Minibinder mutations against a Phytoplasma histone domain protein

The target is the transcription factor CBF/NF-Y/archaeal histone domain-containing protein from unclassified Candidatus Phytoplasma.

Target sequence: MDDAIKSRFTYKIEVKTLEKEPRKDFMKFLVKNIYKNPISDDALNYLTQNVNDAIENDIMKCSNRTIETLVNDACINMCRNKHTQIEVQDLKEVCLSVLGFIPQ

Starting binder sequence: HPSMNEIRRQAADILEIIRNSDPDLRRKFPPLFAALQVLRDAESRDDVEAALKTLELQIPVVDSPLVTSLGEDIKANVEDYLAN

Here is the predicted structure of the unmutated complex.
Amino acid sequence: MDDAIKSRFTYKIEVKTLEKEPRKDFMKFLVKNIYKNPISDDALNYLTQNVNDAIENDIMKCSNRTIETLVNDACINMCRNKHTQIEVQDLKEVCLSVLGFIPQ
Amino acid sequence: HPSMNEIRRQAADILEIIRNSDPDLRRKFPPLFAALQVLRDAESRDDVEAALKTLELQIPVVDSPLVTSLGEDIKANVEDYLAN
Repeated sequence: MDDAIKSRFTYKIEVKTLEKEPRKDFMKFLVKNIYKNPISDDALNYLTQNVNDAIENDIMKCSNRTIETLVNDACINMCRNKHTQIEVQDLKEVCLSVLGFIPQ
Repeated sequence: HPSMNEIRRQAADILEIIRNSDPDLRRKFPPLFAALQVLRDAESRDDVEAALKTLELQIPVVDSPLVTSLGEDIKANVEDYLAN
């Protein structure tokens, strides 16, 4: 029983939430540009570390659709702010509307 | 000389063509897709200027002849609009 309960808890975590490392790779995929980096190093770190850590506890915020929306809206902010790549500021501006808070 | 409304309509048409022809574009080149969305929704000359800056950076990196051709067409109209 204890082993079956531990096994079910492990499967529940793997099935119901995105694992942090595949989610990091998905974030990198969304911002990757083969010929030109569309995101600054600081903004990439903010996305893959601060944002990725902050959404771990909420399965709805970990969805690929939510992450896509966050990245796409950050690209719009980058464009409107006339930045040559996504900056940390562009990400933070959309976090409140998409996630309900601004990750630290 | 194109009007802002003509640019908005062209951007909307391009987004529709891409959606039908290369539906993964927003995942491959998010900044280019964002610039087209800014142009589709443009409300000011500043919106159009902002989109031009992103188009200039992103069109050269696209590996699709169709998207490059459509991107250069709207970029030329954007440049003409901003020159007048």

All structures and binding changes here are computational predictions, not experimental observations.

1. The p.Glu49Arg mutant's engagement with the target likely fades relative to the starting binder, our initial reference. Glu49, on binder helix 3, forms a salt bridge with target Lys82. Arginine puts a positive charge beside that lysine, so attraction probably turns into repulsion. Binder Thr54 also gains packing on target Cys79, while binder Ala50 loses target Arg80.

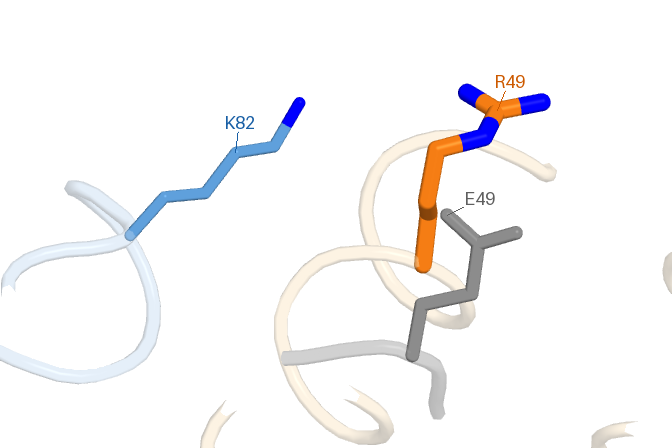
The p.Glu49Arg site and target Lys82, with the old side chain gray, the new one orange and the target residue blue. Each close-up shows one of several predicted models, with close polar atoms joined by dashes; only those that persist from model to model count as bonds in the text.

2. With p.Ala35Glu, the binder is predicted to hold the target far less firmly. Ala35, on helix 2, only grazes target Cys79, and the mutant has no reliable placement. A longer, charged side chain may be hard to fit and hydrate there.

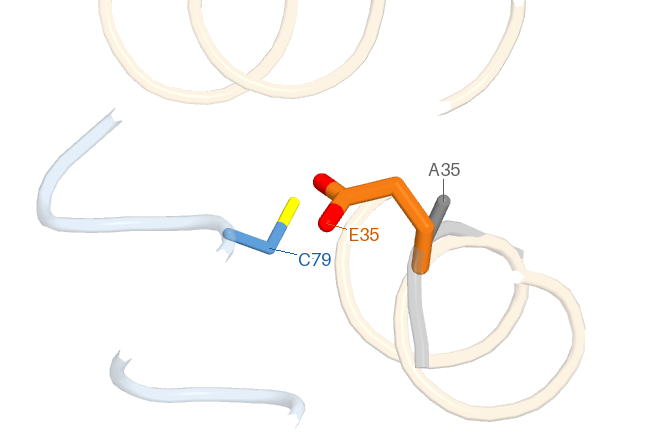
The p.Ala35Glu mutant overlaid on the reference pose, with target Cys79.

3. Bottom line on p.Ala34Ile, p.Ala35Leu, p.Glu49Asp and p.Ala50Ile: much poorer predicted binding. In the reference, Ala34 rests against target Cys75 and Ile76, and binder Ala50 against target Arg80 and Lys82. No dependable complex emerges. Enlarging these alanines could hold the helices off the target, though no single mutation can be blamed.

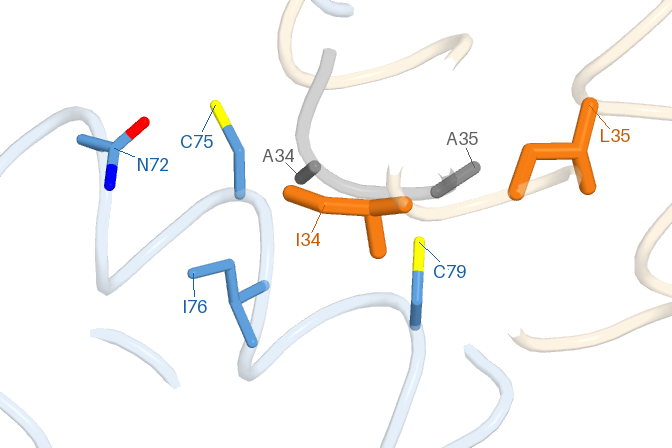
The p.Ala34Ile and p.Ala35Leu sites with target Asn72, Cys75, Ile76 and Cys79.

4. Predicted affinity following p.Ala50Val decreases sharply against the reference. Alanine's methyl group fits against target Arg80 and Lys82, whereas valine alone is enough to leave the binding mode uncertain. The likely reading is that a branched side chain has too little room.

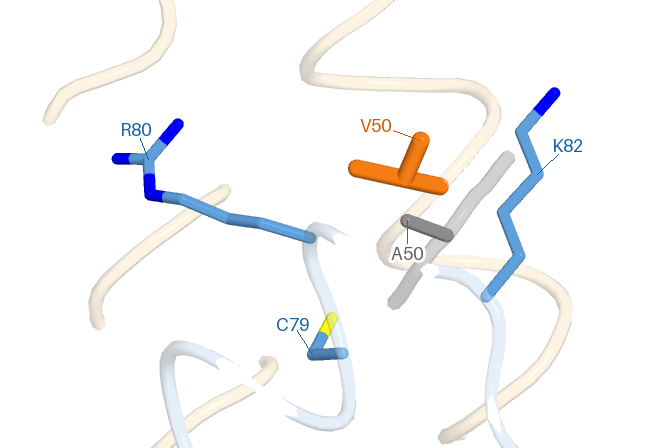
The p.Ala50Val site with target Cys79, Arg80 and Lys82.

5. According to the structural model, p.Ala51Gly leaves binding essentially unaffected. Either residue at this helix 3 position merely brushes target Cys79, so the methyl group seems to contribute little. Binder Thr54 picks up contact with that cysteine, but the reference stays.

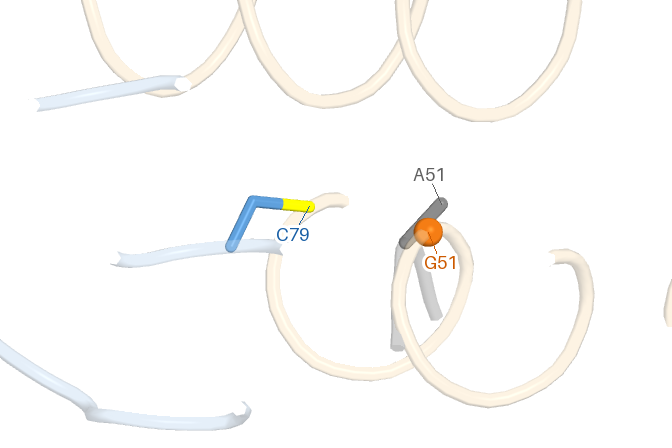
The p.Ala51Gly site with target Cys79.

6. The modelled interaction of the p.Arg26Asn, p.Arg27Leu, p.Phe29Tyr and p.Ala34Tyr mutant loses much of the reference's strength. Its contacts cannot be assigned. Still, leucine cannot keep binder Arg27's salt bridge to target Glu68, and a tyrosine ring at binder position 34 may crowd target Cys75 and Ile76.

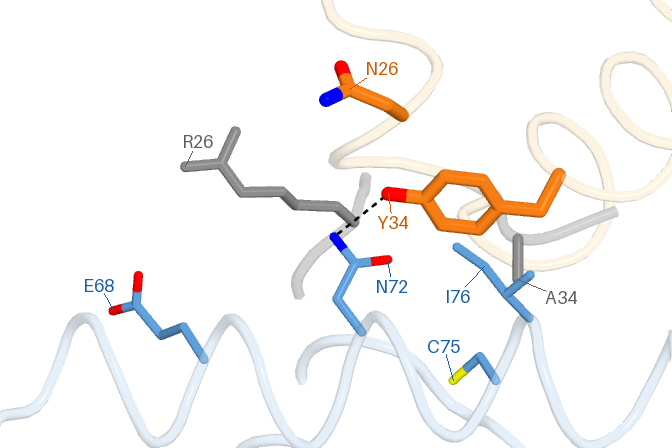
The p.Ala34Tyr and p.Arg26Asn sites with target Glu68, Asn72, Cys75 and Ile76.

7. With p.Arg26Lys, p.Lys53Pro, p.Gln58Glu and p.Asp63Tyr, engagement likely fades severely. Of the original residues, only Lys53 makes substantial contact, lying against target Lys82. The mutant finds no clear placement. Proline in the middle of helix 3 could disrupt backbone hydrogen bonding, but its effect is not isolated.

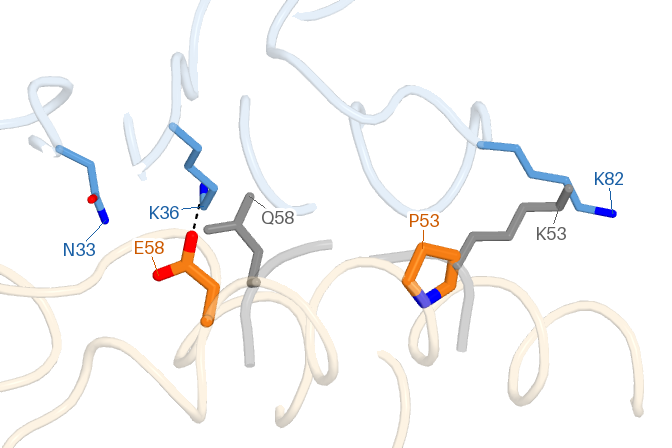
The p.Gln58Glu and p.Lys53Pro sites with target Asn33, Lys36 and Lys82.

8. With p.Pro31Ile, p.Ala34Met, p.Asp47Glu and p.Gln58Asp, the binder is expected to hold on far less firmly. The reference nestles Pro31 against target Cys75 and Met78, and pairs its Asp47 with target Arg80. The new geometry is unresolved, although extra bulk on successive turns of helix 2 is a plausible problem.

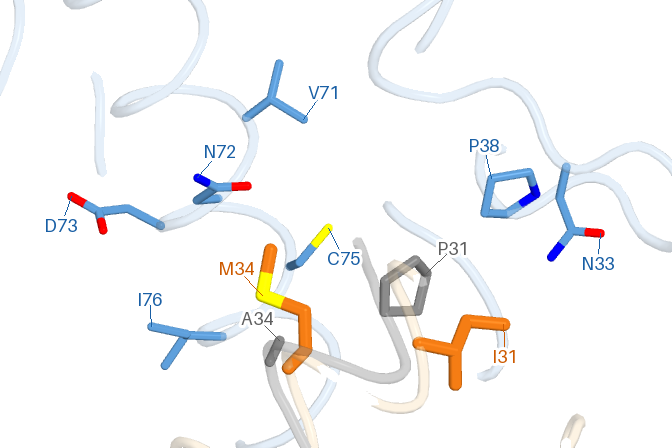
The p.Ala34Met and p.Pro31Ile mutations overlaid on the reference pose, with target residues including Pro38, Asn72, Cys75 and Ile76.

9. The verdict on p.Phe29Ser, p.Val38Ala, p.Asp46Asn and p.Leu57Lys: much poorer computed binding. Originally, binder Val38 touches target Cys79 and Arg80, binder Asp46 pairs with target Lys82, and binder Leu57 meets target Thr84. Less hydrophobic surface and a lost negative charge could both matter, but there is no trustworthy complex to check.

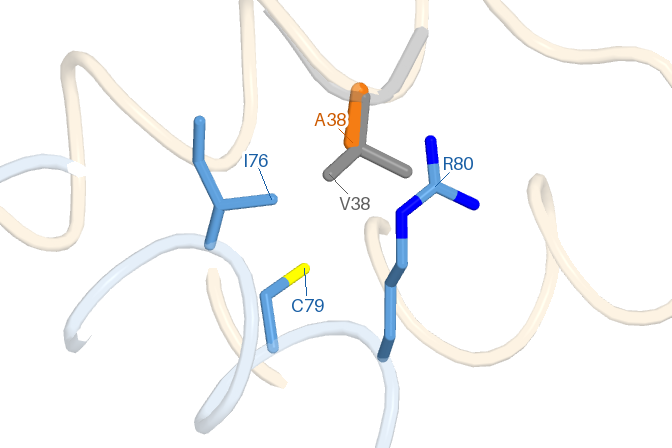
The p.Val38Ala mutation overlaid on the reference pose, with target Ile76, Cys79 and Arg80.

10. Predicted affinity following p.Phe33Lys increases, and this mutant becomes the reference. Neither side chain at this helix 2 position keeps a steady target contact, so direct contacts do not explain the gain. The effect may be indirect: binder Pro30 now meets target Tyr35 and binder Thr54 meets target Cys79, while binder Ala50 loses target Arg80.

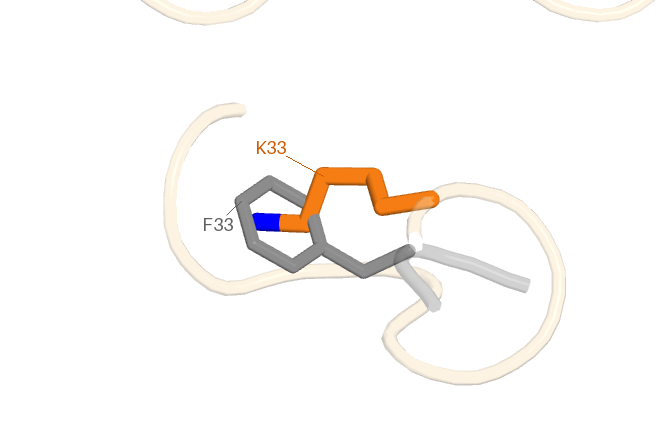
The p.Phe33Lys site, with no target residue near enough to draw.

11. In the model, p.Arg27Leu, p.Glu49Asn, p.Ala50Val and p.Ala51Asn together greatly decrease binding. Binder Arg27's salt bridge to target Glu68 is removed, and the docking becomes uncertain. Valine at binder position 50 is a reasonable suspect, given its effect alone in mutant 4.

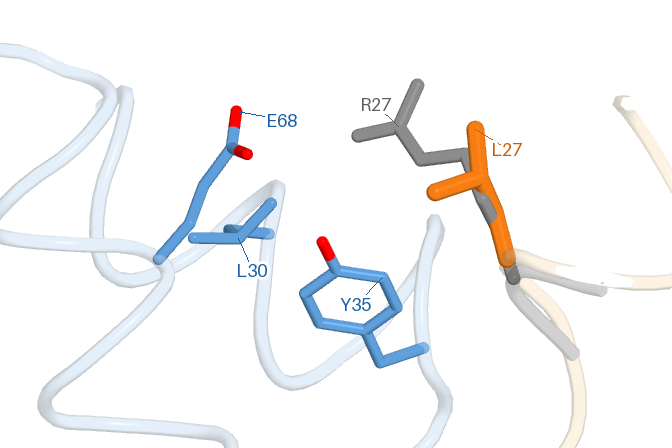
The p.Arg27Leu site with target Leu30, Tyr35 and Glu68.

12. The predicted interaction of the p.Arg27Glu, p.Asp47Glu and p.Glu49Lys mutant loses a great deal of strength. Charge reversal could set binder Glu27 against target Glu68, and binder Lys49 against target Lys82. Without a credible bound structure, that repulsion remains an inference.

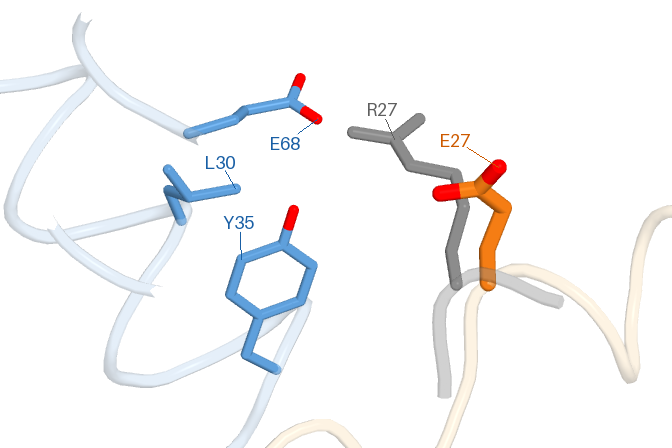
The p.Arg27Glu mutation overlaid on the reference pose, with target Leu30, Tyr35 and Glu68.

13. With p.Pro30Lys, p.Pro31Glu, p.Asp46Glu and p.Lys53Glu, engagement likely falls steeply. The reference's two prolines cover target Tyr35, Asn37, Pro38 and Cys75, while binder Asp46 and Lys53 engage target Lys82 through a salt bridge and a hydrogen bond to its backbone, respectively. Charged groups may suit the proline patch poorly, but the mutant cannot be placed reliably.

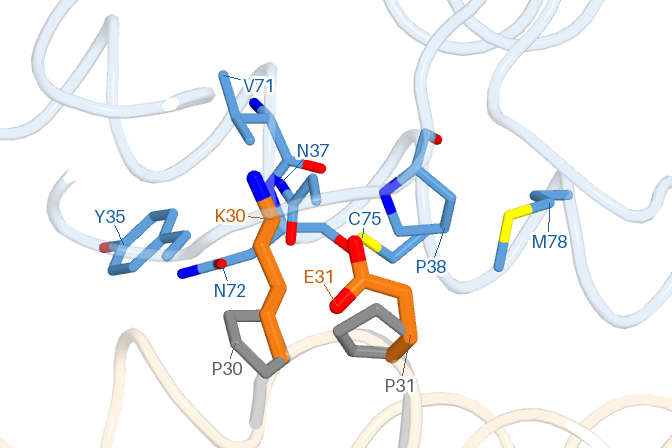
The p.Pro31Glu and p.Pro30Lys mutations overlaid on the reference pose, with target residues including Tyr35, Asn37, Pro38 and Cys75.

14. With p.Pro30Asp, p.Ala34Arg, p.Gln37Glu and p.Val38Ala, the binder's predicted hold is far weaker. These positions form the face of helix 2 that meets target Tyr35, Cys75, Ile76, Cys79 and Arg80. No convincing arrangement replaces it, perhaps because burying new charges on a largely nonpolar surface is costly.

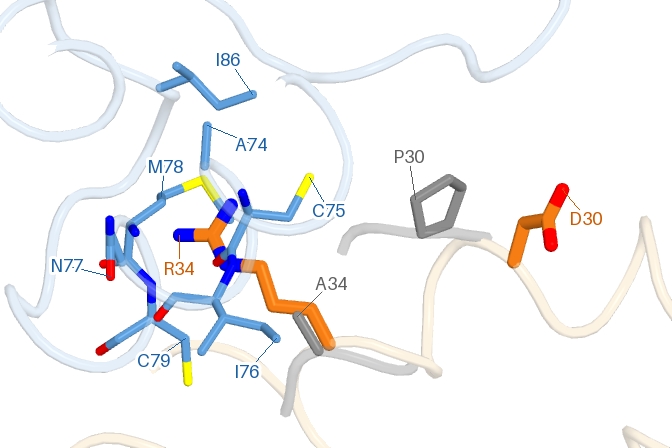
The p.Pro30Asp and p.Ala34Arg mutations overlaid on the reference pose, with target residues including Cys75, Ile76, Met78 and Cys79.

15. Bottom line on p.Arg27Tyr, p.Ala34Thr, p.Gln37Leu and p.Gln58Asn: much poorer expected binding. Binder Ala34 and Gln37 both lean on target Ile76 in the reference, and the mutant's contacts are undetermined. Even threonine may be too large at position 34, although the accompanying mutations confound that reading.

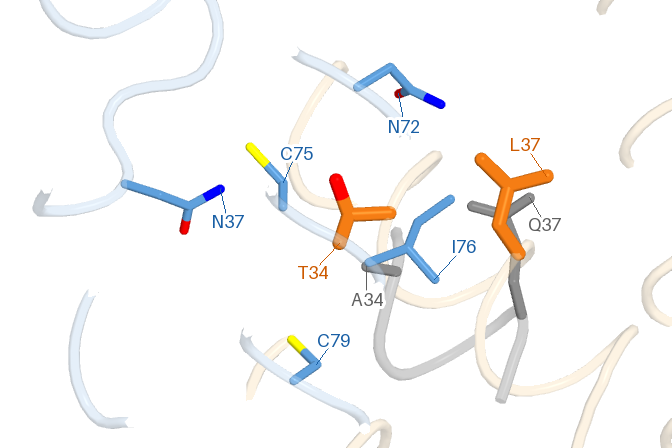
The p.Ala34Thr and p.Gln37Leu sites with target Asn37, Asn72, Cys75, Ile76 and Cys79.

16. Computed affinity following p.Arg9Gln, p.Arg27Ile, p.Pro30Ile and p.Leu57Gln increases greatly, and all four carry forward. The binder shifts its seating. Its Ile30 covers target Ile34 as well as Tyr35, plausibly a better hydrophobic match than proline, and its Gln57 meets target Pro38 where leucine met Thr84. Binder position 9 has no steady contact either way, and Ile27 gives up the salt bridge to target Glu68, so that bridge appears dispensable here. Elsewhere, binder Gln37 gains a hydrogen bond to target Asn72, binder Gln58 one to the backbone of target Tyr35, and binder Glu49 a salt bridge to target Lys82, while binder Pro31 leaves target Cys75. The credit belongs to the set.

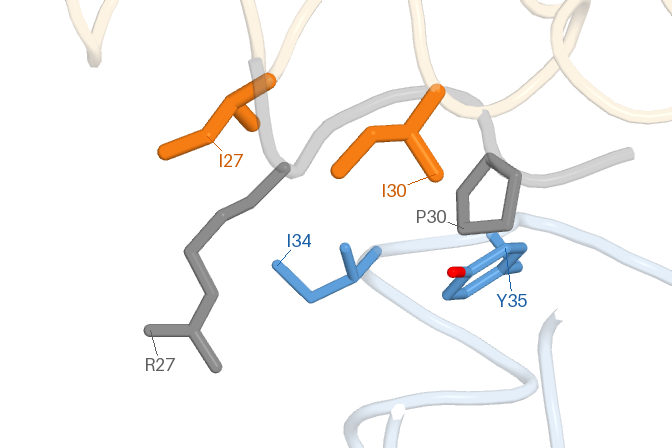
The p.Pro30Ile and p.Arg27Ile sites with target Ile34 and Tyr35, the old binder overlaid on the new pose.

17. According to the model, p.Glu6Gln, p.Ala35Pro and p.Lys53Leu increase binding, giving a new reference. Binder Lys53 has no steady contact by this point, whereas leucine lies against target Lys82, possibly favoring its hydrocarbon stem while removing a like charge. Binder Ala50 also regains target Arg80. Binder Pro35 skims target Cys79 as alanine does, and position 6 stays without a stable contact. Their separate contributions are unknown.

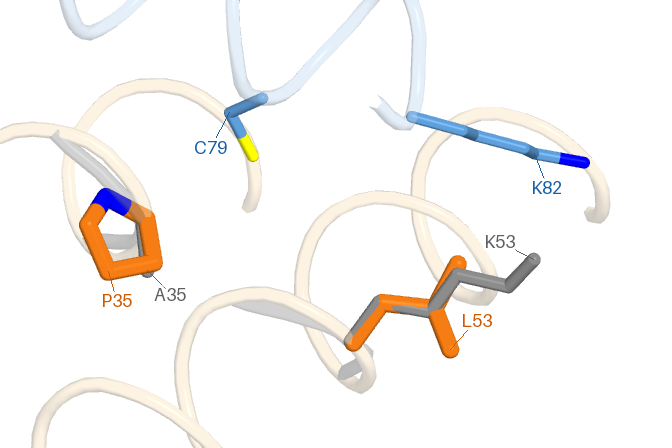
The p.Lys53Leu and p.Ala35Pro sites with target Cys79 and Lys82, the old binder overlaid on the new pose.

18. The modelled interaction of the p.Ile27Val, p.Val61Ile and p.Asp63Ile mutant weakens drastically. Binder Ile61 still touches target Lys36 but lacks valine's backbone hydrogen bond to it, and binder positions 27 and 63 lose their faint contacts. Binder Pro31 also leaves target Tyr35 and Lys36, and binder Lys33 leaves target Asn72. A new hydrogen bond from binder Gln58 to target Asn37 apparently cannot compensate.

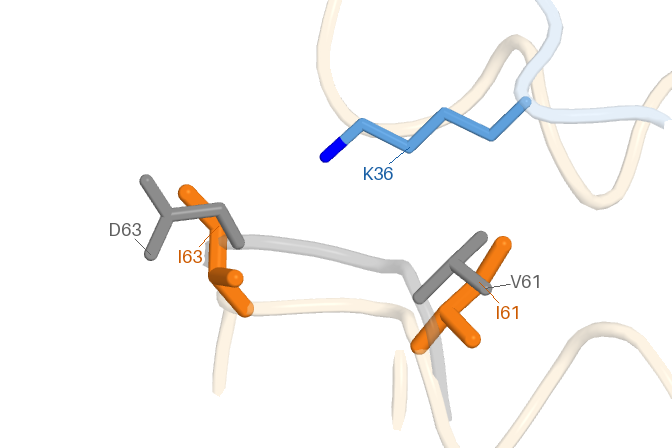
The p.Val61Ile and p.Asp63Ile sites with target Lys36.

19. The p.Ala50Gly mutant's engagement likely remains steady, and the reference is kept. Glycine trades alanine's packing on target Arg80 and Lys82 for glancing contact with Cys79 and Lys82. New packing by binder Pro35, Val38 and Asp46, on target Cys79, Ile76 and Lys82 respectively, may offset the loss.

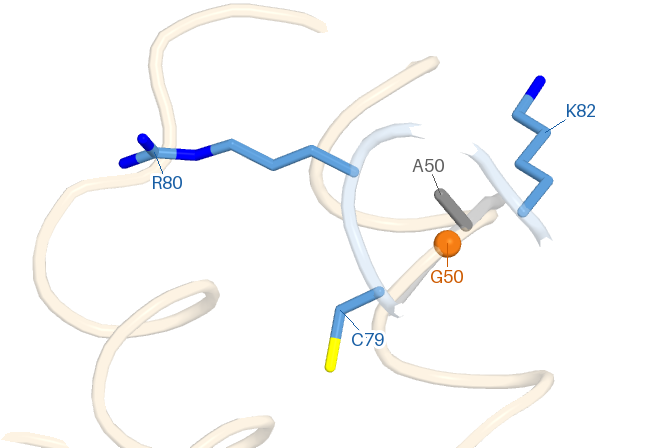
The p.Ala50Gly site with target Cys79, Arg80 and Lys82.

The best design overall is mutant 17, which includes the mutations of mutants 10 and 16. It has a confidently modelled interface and is predicted to bind far better than the start.

Final binder sequence: HPSMNQIRQQAADILEIIRNSDPDLRIKFIPLKAPLQVLRDAESRDDVEAALLTLEQQIPVVDSPLVTSLGEDIKANVEDYLAN

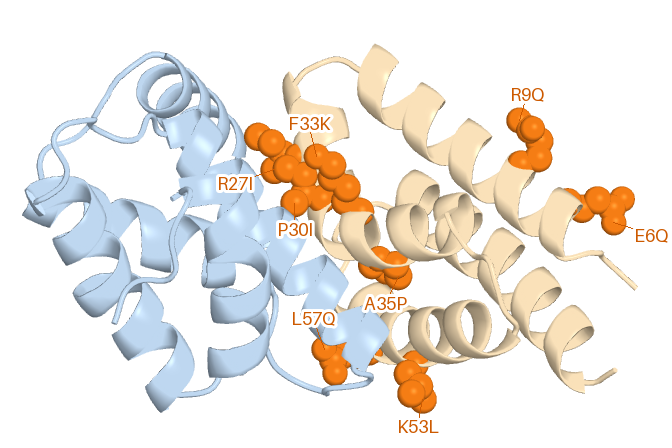
The whole final complex, with the target pale blue, the binder pale orange and side chains that differ from the start as orange spheres.

On binder helix 2, the predictions favor nonpolar Ile30 and Pro31 against the target's Ile34 to Lys36 stretch, and small Ala34 and hydrophobic Val38 against target Cys75, Ile76, Cys79 and Arg80. The binder's long, polar Lys33 and Gln37 meet target Asn72, and Lys33 is the only improvement traced to a single mutation.

On helix 3, they favor surrounding target Lys82 with the binder's acidic Asp46 and Glu49, nonpolar Leu53, and alanine or glycine at position 50, while binder Thr54 covers target Cys79. Binder Gln57 and Gln58 offer amides to the target backbone, the former at Thr84 and the latter at Tyr35 and Lys36. Binder Val61 adds a backbone hydrogen bond to target Lys36.

The clearest things to avoid in the binder are arginine at 49, glutamate at 35 and branching at 50, each predicted to hurt alone. Larger residues at 34, charges at 30 and 31, proline at 53 and disturbing the contacts around target Lys36 also look unfavorable, though that evidence comes only from combined mutations.